# A minibinder against a BadF/BadG/BcrA/BcrD-type ATPase domain

The target is an ATPase BadF/BadG/BcrA/BcrD type domain-containing protein: MDGGGTATTVMAAGLHGDLVKSFRLGPLNINGQSREAAEHTLTDLKRELEASGMNMSECRGICIGAAGISNRDTADLLTRYLKEQGMQGVIRLVGDHETALAGALKEPAGVILIAGTGSICYGINESGAKFRAGGYGHIIDDAGSAYAIGRDILKAVVRSSDGRQGQTLLKEITFRYLKMDSLEDLITWLYQPGRSKKEIAALAPLLEEGIREKDPASAGILDHCGEELTELAGAVLTHFQSPVPLVVSGSVLMKNDEIYRLFCKKAKNKFPQLEIMKMRGEAAQGAVRIILRETAERNGYETIPGN

The starting binder has 76 residues: NKFSENDFYIAMEEILGEDDIESKINKLMGFLGFIQEQMEIAQEEGDFEQYEALEDYEDQLEEMLIEAIQEFAEEQ

Predicted complex (target, then binder):
Amino acid sequence: MDGGGTATTVMAAGLHGDLVKSFRLGPLNINGQSREAAEHTLTDLKRELEASGMNMSECRGICIGAAGISNRDTADLLTRYLKEQGMQGVIRLVGDHETALAGALKEPAGVILIAGTGSICYGINESGAKFRAGGYGHIIDDAGSAYAIGRDILKAVVRSSDGRQGQTLLKEITFRYLKMDSLEDLITWLYQPGRSKKEIAALAPLLEEGIREKDPASAGILDHCGEELTELAGAVLTHFQSPVPLVVSGSVLMKNDEIYRLFCKKAKNKFPQLEIMKMRGEAAQGAVRIILRETAERNGYETIPGN
Amino acid sequence: NKFSENDFYIAMEEILGEDDIESKINKLMGFLGFIQEQMEIAQEEGDFEQYEALEDYEDQLEEMLIEAIQEFAEEQ
């Protein structure tokens, strides 16, 4: 999956859906290639499975995500070769695109917190009940989002300029970014008809320089953002009886290490057993879910369609 | 090769064609995760043009995901 046609991701799963092994191999380059090249890659696969304490004859199912799998002749060749190597269980060959789409949120329970241009928290608990916090739009919500940070930056610039707050580096940083010379220019820009939510959210990365330079206004905005994101996640997490993973996404938590670290600290203080992880490519986990779906739904052989 | 703009639009058409809101939410989450993995690869390789393109896709997916969750909550 990673790097398109340069690597092959392999997932092997037990009967109950537990991931047994996951590993990467070299390119499974079968299109226009000899059987010997495919045999070399599959020999490496067999060796890796055996090193893990498993052999192909004991494997309940295998899912291979590779570029070029949409070719029916290639898929058939791989299937026959795996069976020649002792594979008895379900064989599913999927394209990179299908594996990516199948890499869904963890089933059966989990929570996602998105802090991008806007913000929202969504979760499904152990009984299948669904919960949401936030997502009511930027006029009354989007707490802890890039929009909220951008707005707070502009607020700090204005309050510093009229003396309600002390000097802040955010003023010079913002003026440099927007290529402006005065507060009047900033106000004119801000209230221009058609000023988008995204354009204000685009200011959020400017907080990073203020934090690096130990600007007090920047530190205050950082702390406030961490508090709001923790409140947002907590409103959903209170509906869970057992520890669950919290997956975070969106530029605020994915691209700003200081905000992420602060959020994790505050959230774990309220929910000490909480596991927090950044959303990443889940192609390998998606492949396992494909195998489980095939196993649950069928009583016969079925070839994986190329895509 | 690199994940392309055409690849993005094809995947988006499939997701937009999903009638079930819960399935749509799950597919958007999976696709968002995939895009973020591709961003890490582009960053490690120093491919800043690819990284910027993927950022745009990430933003679009995030907006769609928030909208889908809002739609789901309104049906409750």
């Amino acid at each position: 999956m990673d790097g398109g046609g340069t690597a092959t991701t392999v997932m092997a799963a037990g009967l109950h859906g537990d991931l047994v092994k996951s590993f990467r191999l070299g390119p499974l380059n079968i299109n226009g290639q000899s059987r010997e090249a495919a045999e070399h890659t599959l020999t490496d696969l067999k060796r890796e499975l055996e090193a893990s304490g498993m052999n192909m004859s004991e494997c309940r199912g295998i899912c291979i995500g590779a570029a070029g799998i949409s070719n029916r002749d290639t898929a058939d060749l791989l299937t026959r070769y795996l069976k020649e190597q002792g594979m008895q269980g379900v064989i599913r060959l999927v394209g990179d695109h299908e594996t990516a789409l199948a890499g869904a949120l963890k089933e059966p329970a989990g929570v996602i917190l998105i802090a991008g241009t806007g913000s929202i928290c969504y979760g499904i608990n152990e009984s299948g009940a669904k919960f949401r916090a936030g997502g009511y739009g930027h006029i009354i919500d989007d707490a802890g989002s890039a929009y909220a940070i951008g707005r707070d930056i502009l607020k700090a610039v204005v309050r510093s300029s009229d003396g309600r707050q002390g000097q802040t580096l955010l003023k010079e940083i913002t003026f440099r970014y927007l290529k402006m010379d005065s507060l009047e220019d900033l106000i004119t820009w801000l209230y221009q008809p058609g000023r988008s939510k995204k354009e204000i959210a685009a200011l959020a990365p400017l907080l990073e320089e203020g934090i690096r330079e130990k600007d007090p206004a920047s530190a205050g905005i950082l702390d406030h953002c961490g508090e709001e994101l923790t409140e947002l996640a907590g409103a959903v997490l209170t509906h869970f009886q057992s520890p669950v993973p919290l997956v975070v996404s969106g530029s605020v938590l994915m691209k700003n290490d200081e905000i992420y670290r602060l959020f994790c600290k505050k959230a774990k203080n309220k929910f000490p057993q909480l596991e927090i992880m950044k959303m990443r490519g889940e192609a390998a986990q998606g492949a396992v879910r494909i195998i489980l779906r095939e196993t649950a739904e069928r009583n016969g052989y079925e070839t994986i369609p190329g895509n | 090769n690199k994940f392309s703009e055409n690849d993005f639009y094809i995947a988006m058409e499939e997701i937009l064609g999903e009638d079930d809101i819960e399935s749509k939410i799950n597919k958007l989450m999976g696709f968002l995760g995939f895009i973020q993995e591709q961003m890490e690869i582009a960053q490690e390789e120093g491919d800043f043009e690819q990284y910027e393109a993927l950022e745009d896709y990430e933003d679009q997916l995030e907006e769609m995901l928030i909208e889908a969750i809002q739609e789901f909550a309104e049906e409750q």

The site on the target includes strands carrying Ile112, Ile114, Ile120, Tyr122 and Lys130 to Arg132, a stretch from Ser249 to Lys255, and a loop from Met279 to Gly281. All structures and binding changes here come from computation, with nothing measured in the lab.

Each mutant alters the incumbent, the best binder so far, and is compared with it. The starting binder has no reliably modelled position on the target, so its contacts are unknown.

## The binder's second and third helices

We begin with aspartate in place of Glu37, in helix 2. Predicted target binding is preserved. The shorter acid leaves the placement uncertain, and the incumbent stays.

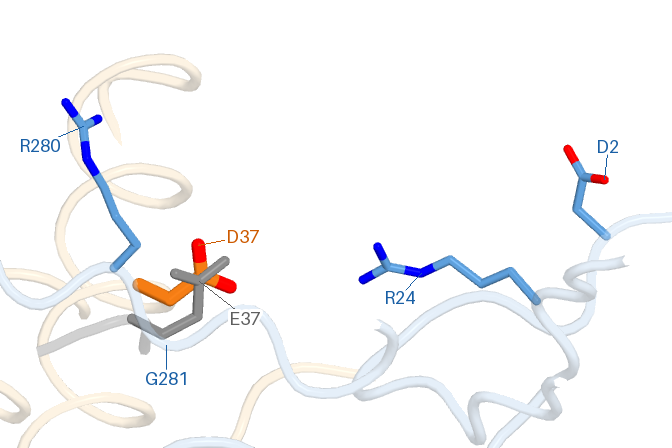
Aspartate replaces binder Glu37 near target Arg280 and Gly281, with the old side chain gray, the new one orange and target residues blue. Only one of the repeated predictions is pictured each time, with dashes for its possible hydrogen bonds; the text follows the consensus of the predictions, so the two can differ.

Arginine in place of Glu62 reverses a charge in helix 3. The predicted effect on binding is a reduction. With neither version reliably placed, no contact explains this, and glutamate stays.

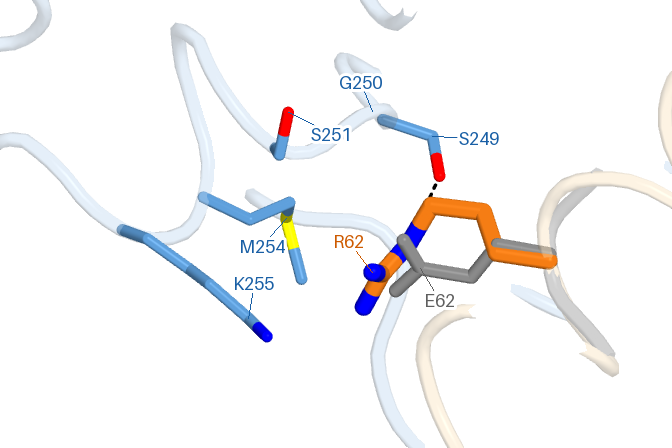
Arginine replaces binder Glu62, with target Ser251, Met254 and Lys255.

Next comes tyrosine in place of Gln36, in helix 2. From what the model says, this likely enhances binding. A defined pose appears, in which Tyr36 hydrogen-bonds to the backbone of target Gly250 and lies against Met254 and Met279. Flexible methionines accommodate aromatic rings well, so a ring tipped with a hydroxyl probably suits this spot. The mutant becomes the incumbent.

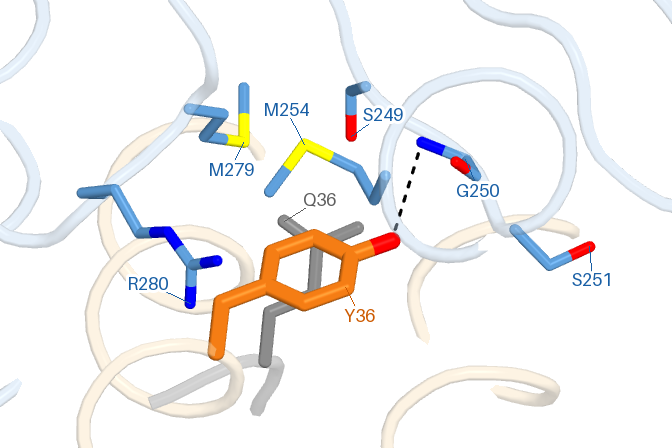
Tyrosine replaces binder Gln36, with target Gly250, Met254 and Met279.

## Helix 3 and the target's strands

Ala73 rests against target Arg132. In silico, methionine in its place should raise affinity. The longer side chain also reaches target Tyr122, Lys130 and Phe131, presumably burying surface that alanine leaves exposed. Met73 is kept.

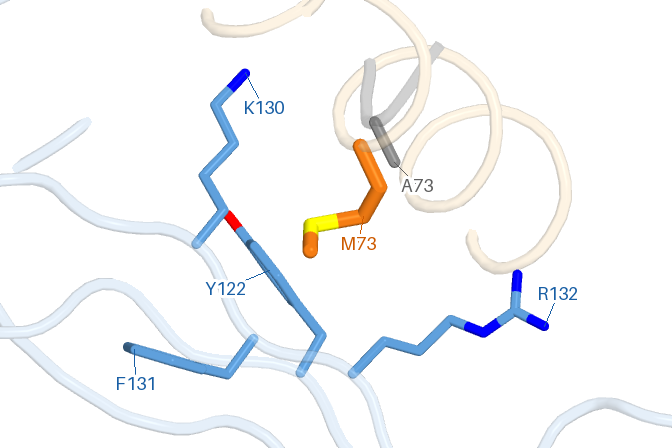
Methionine replaces binder Ala73, with target Tyr122, Lys130, Phe131 and Arg132.

Consider valine in place of Ile69, which leans on target Tyr122. Predicted affinity is lowered. Valine meets target Ile120 instead, and the binder shifts, moving its Glu62 from target Gly116 and Thr117 to Gly250 and Ser251. Isoleucine's extra carbon may help seat the helix, and it is retained.

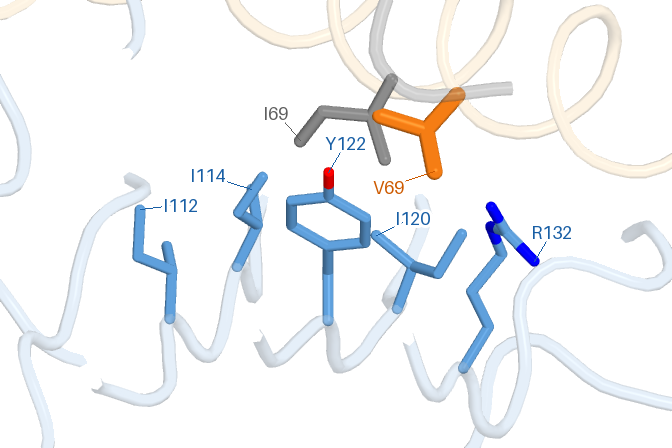
Valine replaces binder Ile69, with target Ile120 and Tyr122.

## The N-terminal loop and helix 2

Glu22, in helix 2, has no lasting contact with the target. The predicted affinity conferred by aspartate in its place exceeds the incumbent's. The pose moves and Asp22 grazes target Lys106, too faint a contact to explain the gain. Asp22 is carried forward.

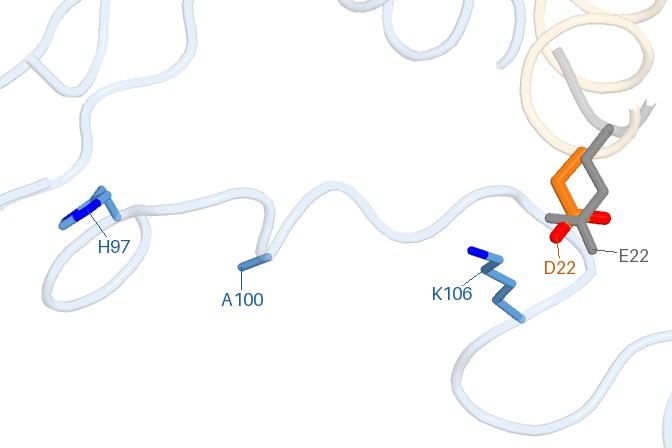
Aspartate replaces binder Glu22, with target His97, Ala100 and Lys106.

Another mutant has asparagine in place of Phe3, a loop residue with no regular partner on the target. Modelled binding is diminished. Asparagine finds no partner either, although the binder moves, so the cause is unclear. Phe3 stays.

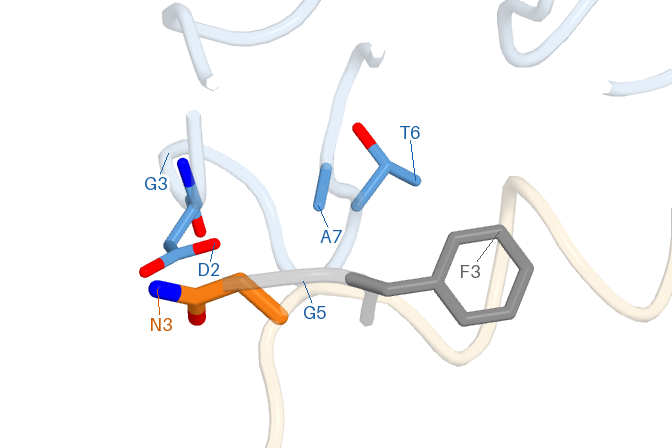
Asparagine replaces binder Phe3, with target Asp2, Gly3 and Thr6.

Gly33, in helix 2, brushes target Met279, Arg280 and Gly281. The predicted effect of glutamate in its place is a large reduction in binding. Glu33 presses against Met279 and Arg280, and the binder shifts. Its Glu37 loses a hydrogen bond to the Gly281 backbone, while its Asp56 gains a salt bridge with target Lys198. Glycine, having no side chain, probably lets the helix lie close to this loop, and it is kept.

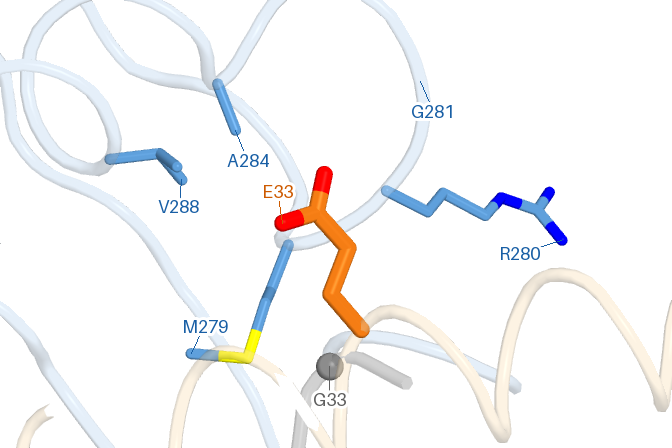
Glutamate replaces binder Gly33, with target Met279, Arg280 and Gly281.

We return to aspartate in place of Glu37, which now hydrogen-bonds to the backbone of target Gly281. The model says this likely enhances binding. Asp37 keeps that bond and forms a salt bridge with target Arg280. As the pose adjusts, binder Glu40 also pairs with Arg280, and binder Gly33 makes a backbone-to-backbone hydrogen bond with Gly281. The shorter acid may let the helix settle closer, and it is adopted. A replacement that was neutral earlier can matter once the binder has a defined pose.

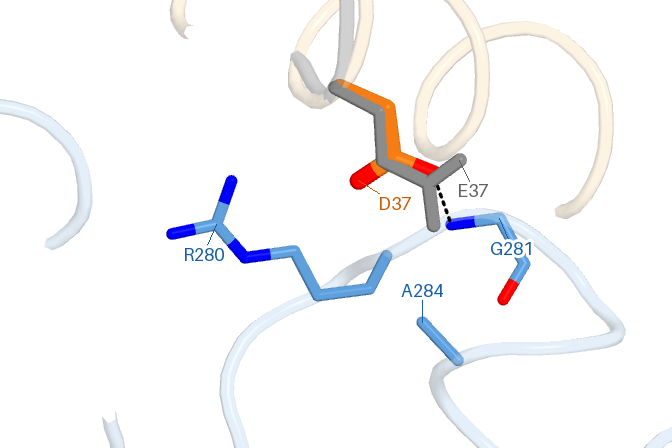
Aspartate replaces binder Glu37, with target Arg280 and Gly281.

Ile21, in helix 2, makes no consistent target contact. In silico, leucine in its place should lower affinity. Leucine makes none either, but the binder moves. Helix 2 gains contacts with target Ala100 and Met279, while helix 3 gains one with Gly116 and loses others with Tyr122, Ile124 and Lys130. The effect seems indirect, perhaps through the binder's own packing. Ile21 stays.

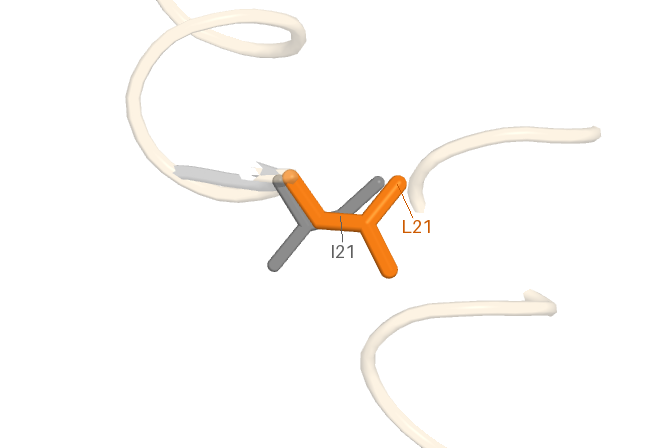
Leucine replaces binder Ile21, with no target residue close enough to draw.

## Both helices and the chain ends

Consider threonine in place of Ser4, glutamine in place of Lys24 and valine in place of Phe72. The first two old residues have no stable target contacts, while Phe72 lies on target Ile124 and Lys130 and hydrogen-bonds to Lys130 through its backbone. Predicted affinity is raised. Thr4 and Gln24 remain unpartnered, and Val72 sits against target Tyr122 and Lys130. In the shifted pose, binder Asp22 forms a salt bridge with Lys130 and binder Ile66 meets target Ile120. The smaller valine may allow a snugger fit, but no single replacement can be credited. All three are kept.

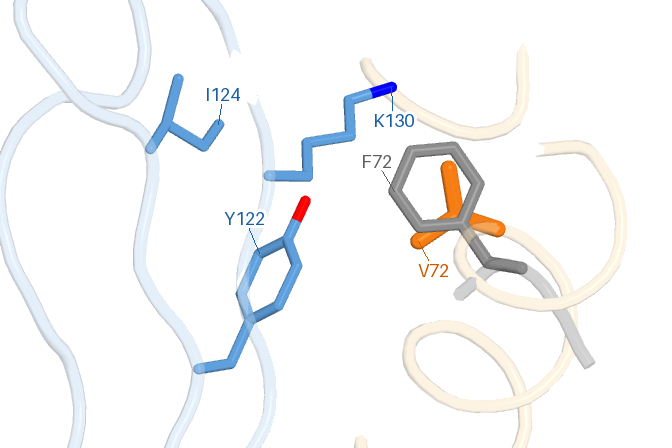
Valine replaces binder Phe72, with target Tyr122, Ile124 and Lys130.

Gln43, in helix 2, has no regular contact with the target. The predicted affinity conferred by lysine in its place roughly equals the incumbent's. The new charge finds no partner, and Gln43 remains.

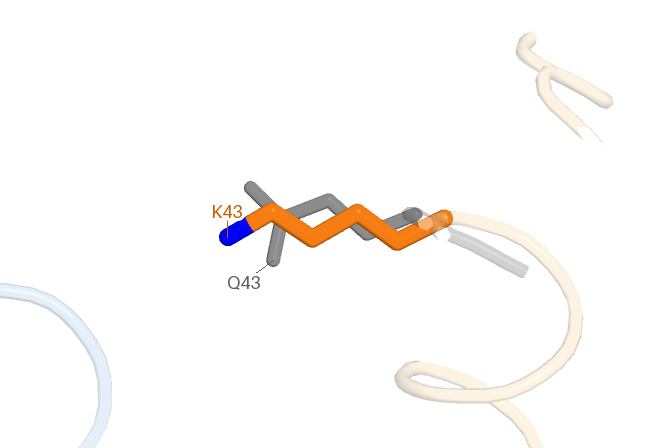
Lysine replaces binder Gln43, with no target residue close enough to draw.

One mutant combines arginine in place of Lys27, valine in place of Leu65 and glutamate in place of Gln76. Lys27 has no lasting partner, Leu65 touches target Ile114, and Gln76 lies against target Lys130, hydrogen-bonding to its backbone. Predicted binding is diminished. Arg27 reaches target Ala104, Val65 still touches Ile114, and Glu76 trades the backbone bond for a salt bridge with Lys130. Binder Asp59 pairs with target Lys198, but contacts are lost between binder Met29, Ile66 and Met73 and target Met279, Ile114 and Tyr122, respectively. The lost packing may outweigh the new charge pairs. None of the three is kept.

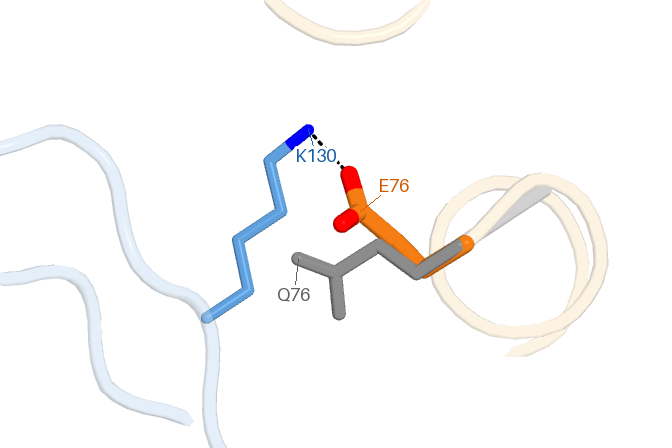
Glutamate replaces binder Gln76, with target Lys130.

In helix 2, take serine in place of both Met29 and Tyr36, with tyrosine in place of Phe34. Met29 covers target Ile112 and Met279, Phe34 skims Gly281, and Tyr36 holds Gly250, Met254 and Met279. The predicted effect on binding is a large reduction. The pose shifts and Tyr34 meets target Ala100, but both serines only graze the target, and the Gly250 hydrogen bond is gone. Losing two large side chains plausibly uncovers the nonpolar patch, though the three effects cannot be separated. The incumbent stands.

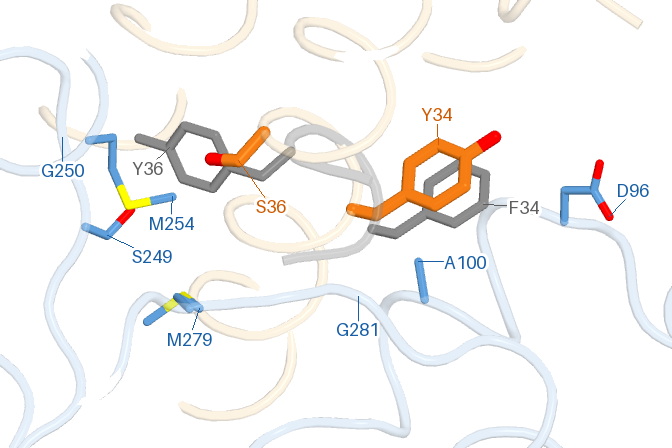
Serine and tyrosine replace binder Tyr36 and Phe34, respectively, with target Ala100, Met254 and Met279.

Now take arginine in place of the unpartnered Lys27 on its own. From what the model says, this likely has little effect on binding. Arg27 makes no lasting contact, although binder Tyr36 gains a hydrogen bond to target Ser249 and the Asp59 salt bridge with target Lys198 reappears. The earlier loss with Arg27 therefore probably involved Val65, Glu76 or the combination. Lys27 stays.

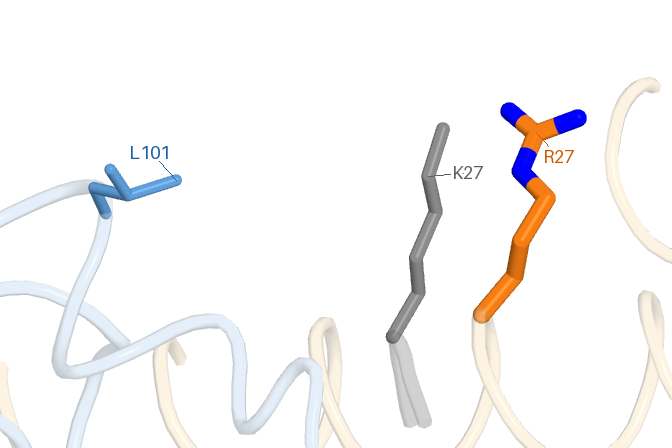
Arginine replaces binder Lys27, with target Leu101.

Lys2, in the N-terminal loop, has no settled target contact. In silico, glutamate in its place should not appreciably alter affinity. Glu2 is also unpartnered, and binder Gln76 loses its hydrogen bond to target Lys130 at no evident cost. Lys2 is retained.

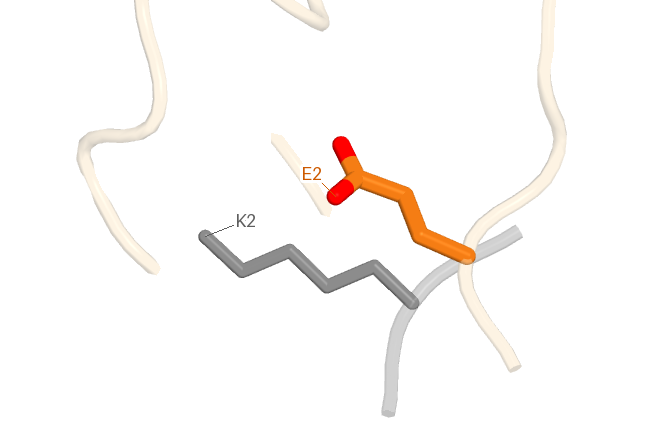
Glutamate replaces binder Lys2, with no target residue close enough to draw.

Consider glutamate in place of Tyr36, which bonds to the backbone of target Gly250 and rests on Met254 and Met279. Predicted affinity is sharply lowered. Glu36 still touches Met254, hydrogen-bonds to target Ser249 and pairs with Lys255, but lets go of Gly250 and Met279. The pose shifts, and binder Met29 and Ile66 lose target Met279 and Ile114, while binder Asp56 pairs with Lys198. These polar contacts apparently cannot substitute for the ring, and Tyr36 stays.

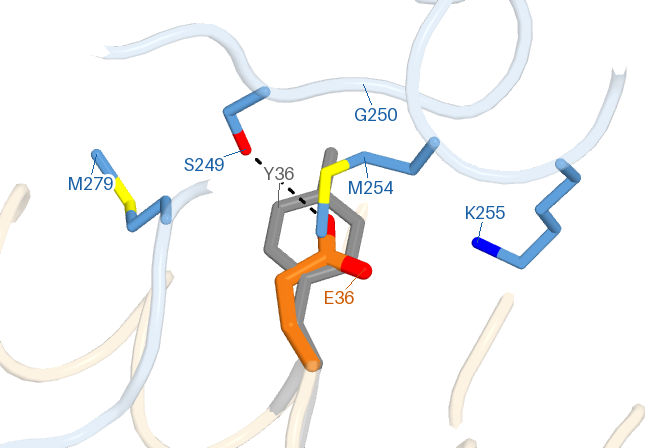
Glutamate replaces binder Tyr36, with target Ser249, Met254, Lys255 and Met279.

## What the target asks of a binder

The best design overall carries Thr4, Asp22, Gln24, Tyr36, Asp37, Val72 and Met73. It has a confidently modelled interface and is predicted to bind far better than the start.

Its sequence is: NKFTENDFYIAMEEILGEDDIDSQINKLMGFLGFIYDQMEIAQEEGDFEQYEALEDYEDQLEEMLIEAIQEVMEEQ

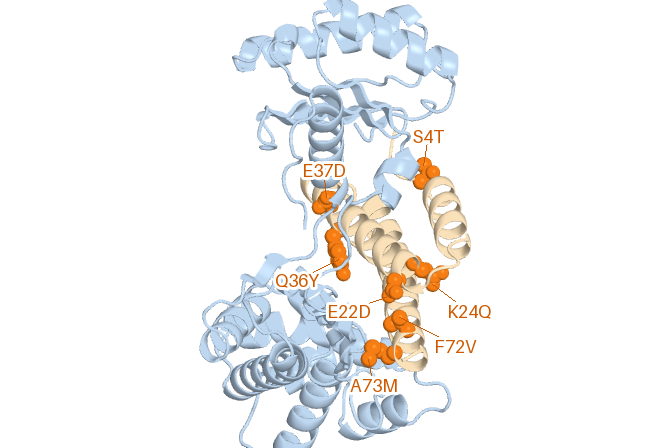
The final complex shows the target in pale blue, the binder in pale orange and side chains that differ from the start as orange spheres.

On binder helix 2, the predictions favor tyrosine at 36, spanning target Met254 and Met279 and bonding to Gly250, with nonpolar Met29 and Leu32 also covering Met279. They favor glycine at 33 and a short acid at 37, both hydrogen-bonded to target Gly281. The salt bridge from Asp37 to target Arg280 does not persist in the final model.

On helix 3, they favor a nonpolar face. Leu65, Ile66 and Ile69 lie across target Ile114, Ile120 and Tyr122, followed by Val72 and a long Met73 against Tyr122 and Lys130. Acids complete the modelled interface, with binder Asp22 paired to target Lys130, and binder Glu55 and Glu58, both untested, to Lys255.

The predictions disfavor glutamate at 33 or 36, arginine at 62 and a shorter side chain at 69. Even positions without direct contacts, such as 3 and 21, call for care. Above all, avoid trading nonpolar packing for salt bridges: no mutant that gains one with target Lys198 is predicted to bind better than its incumbent.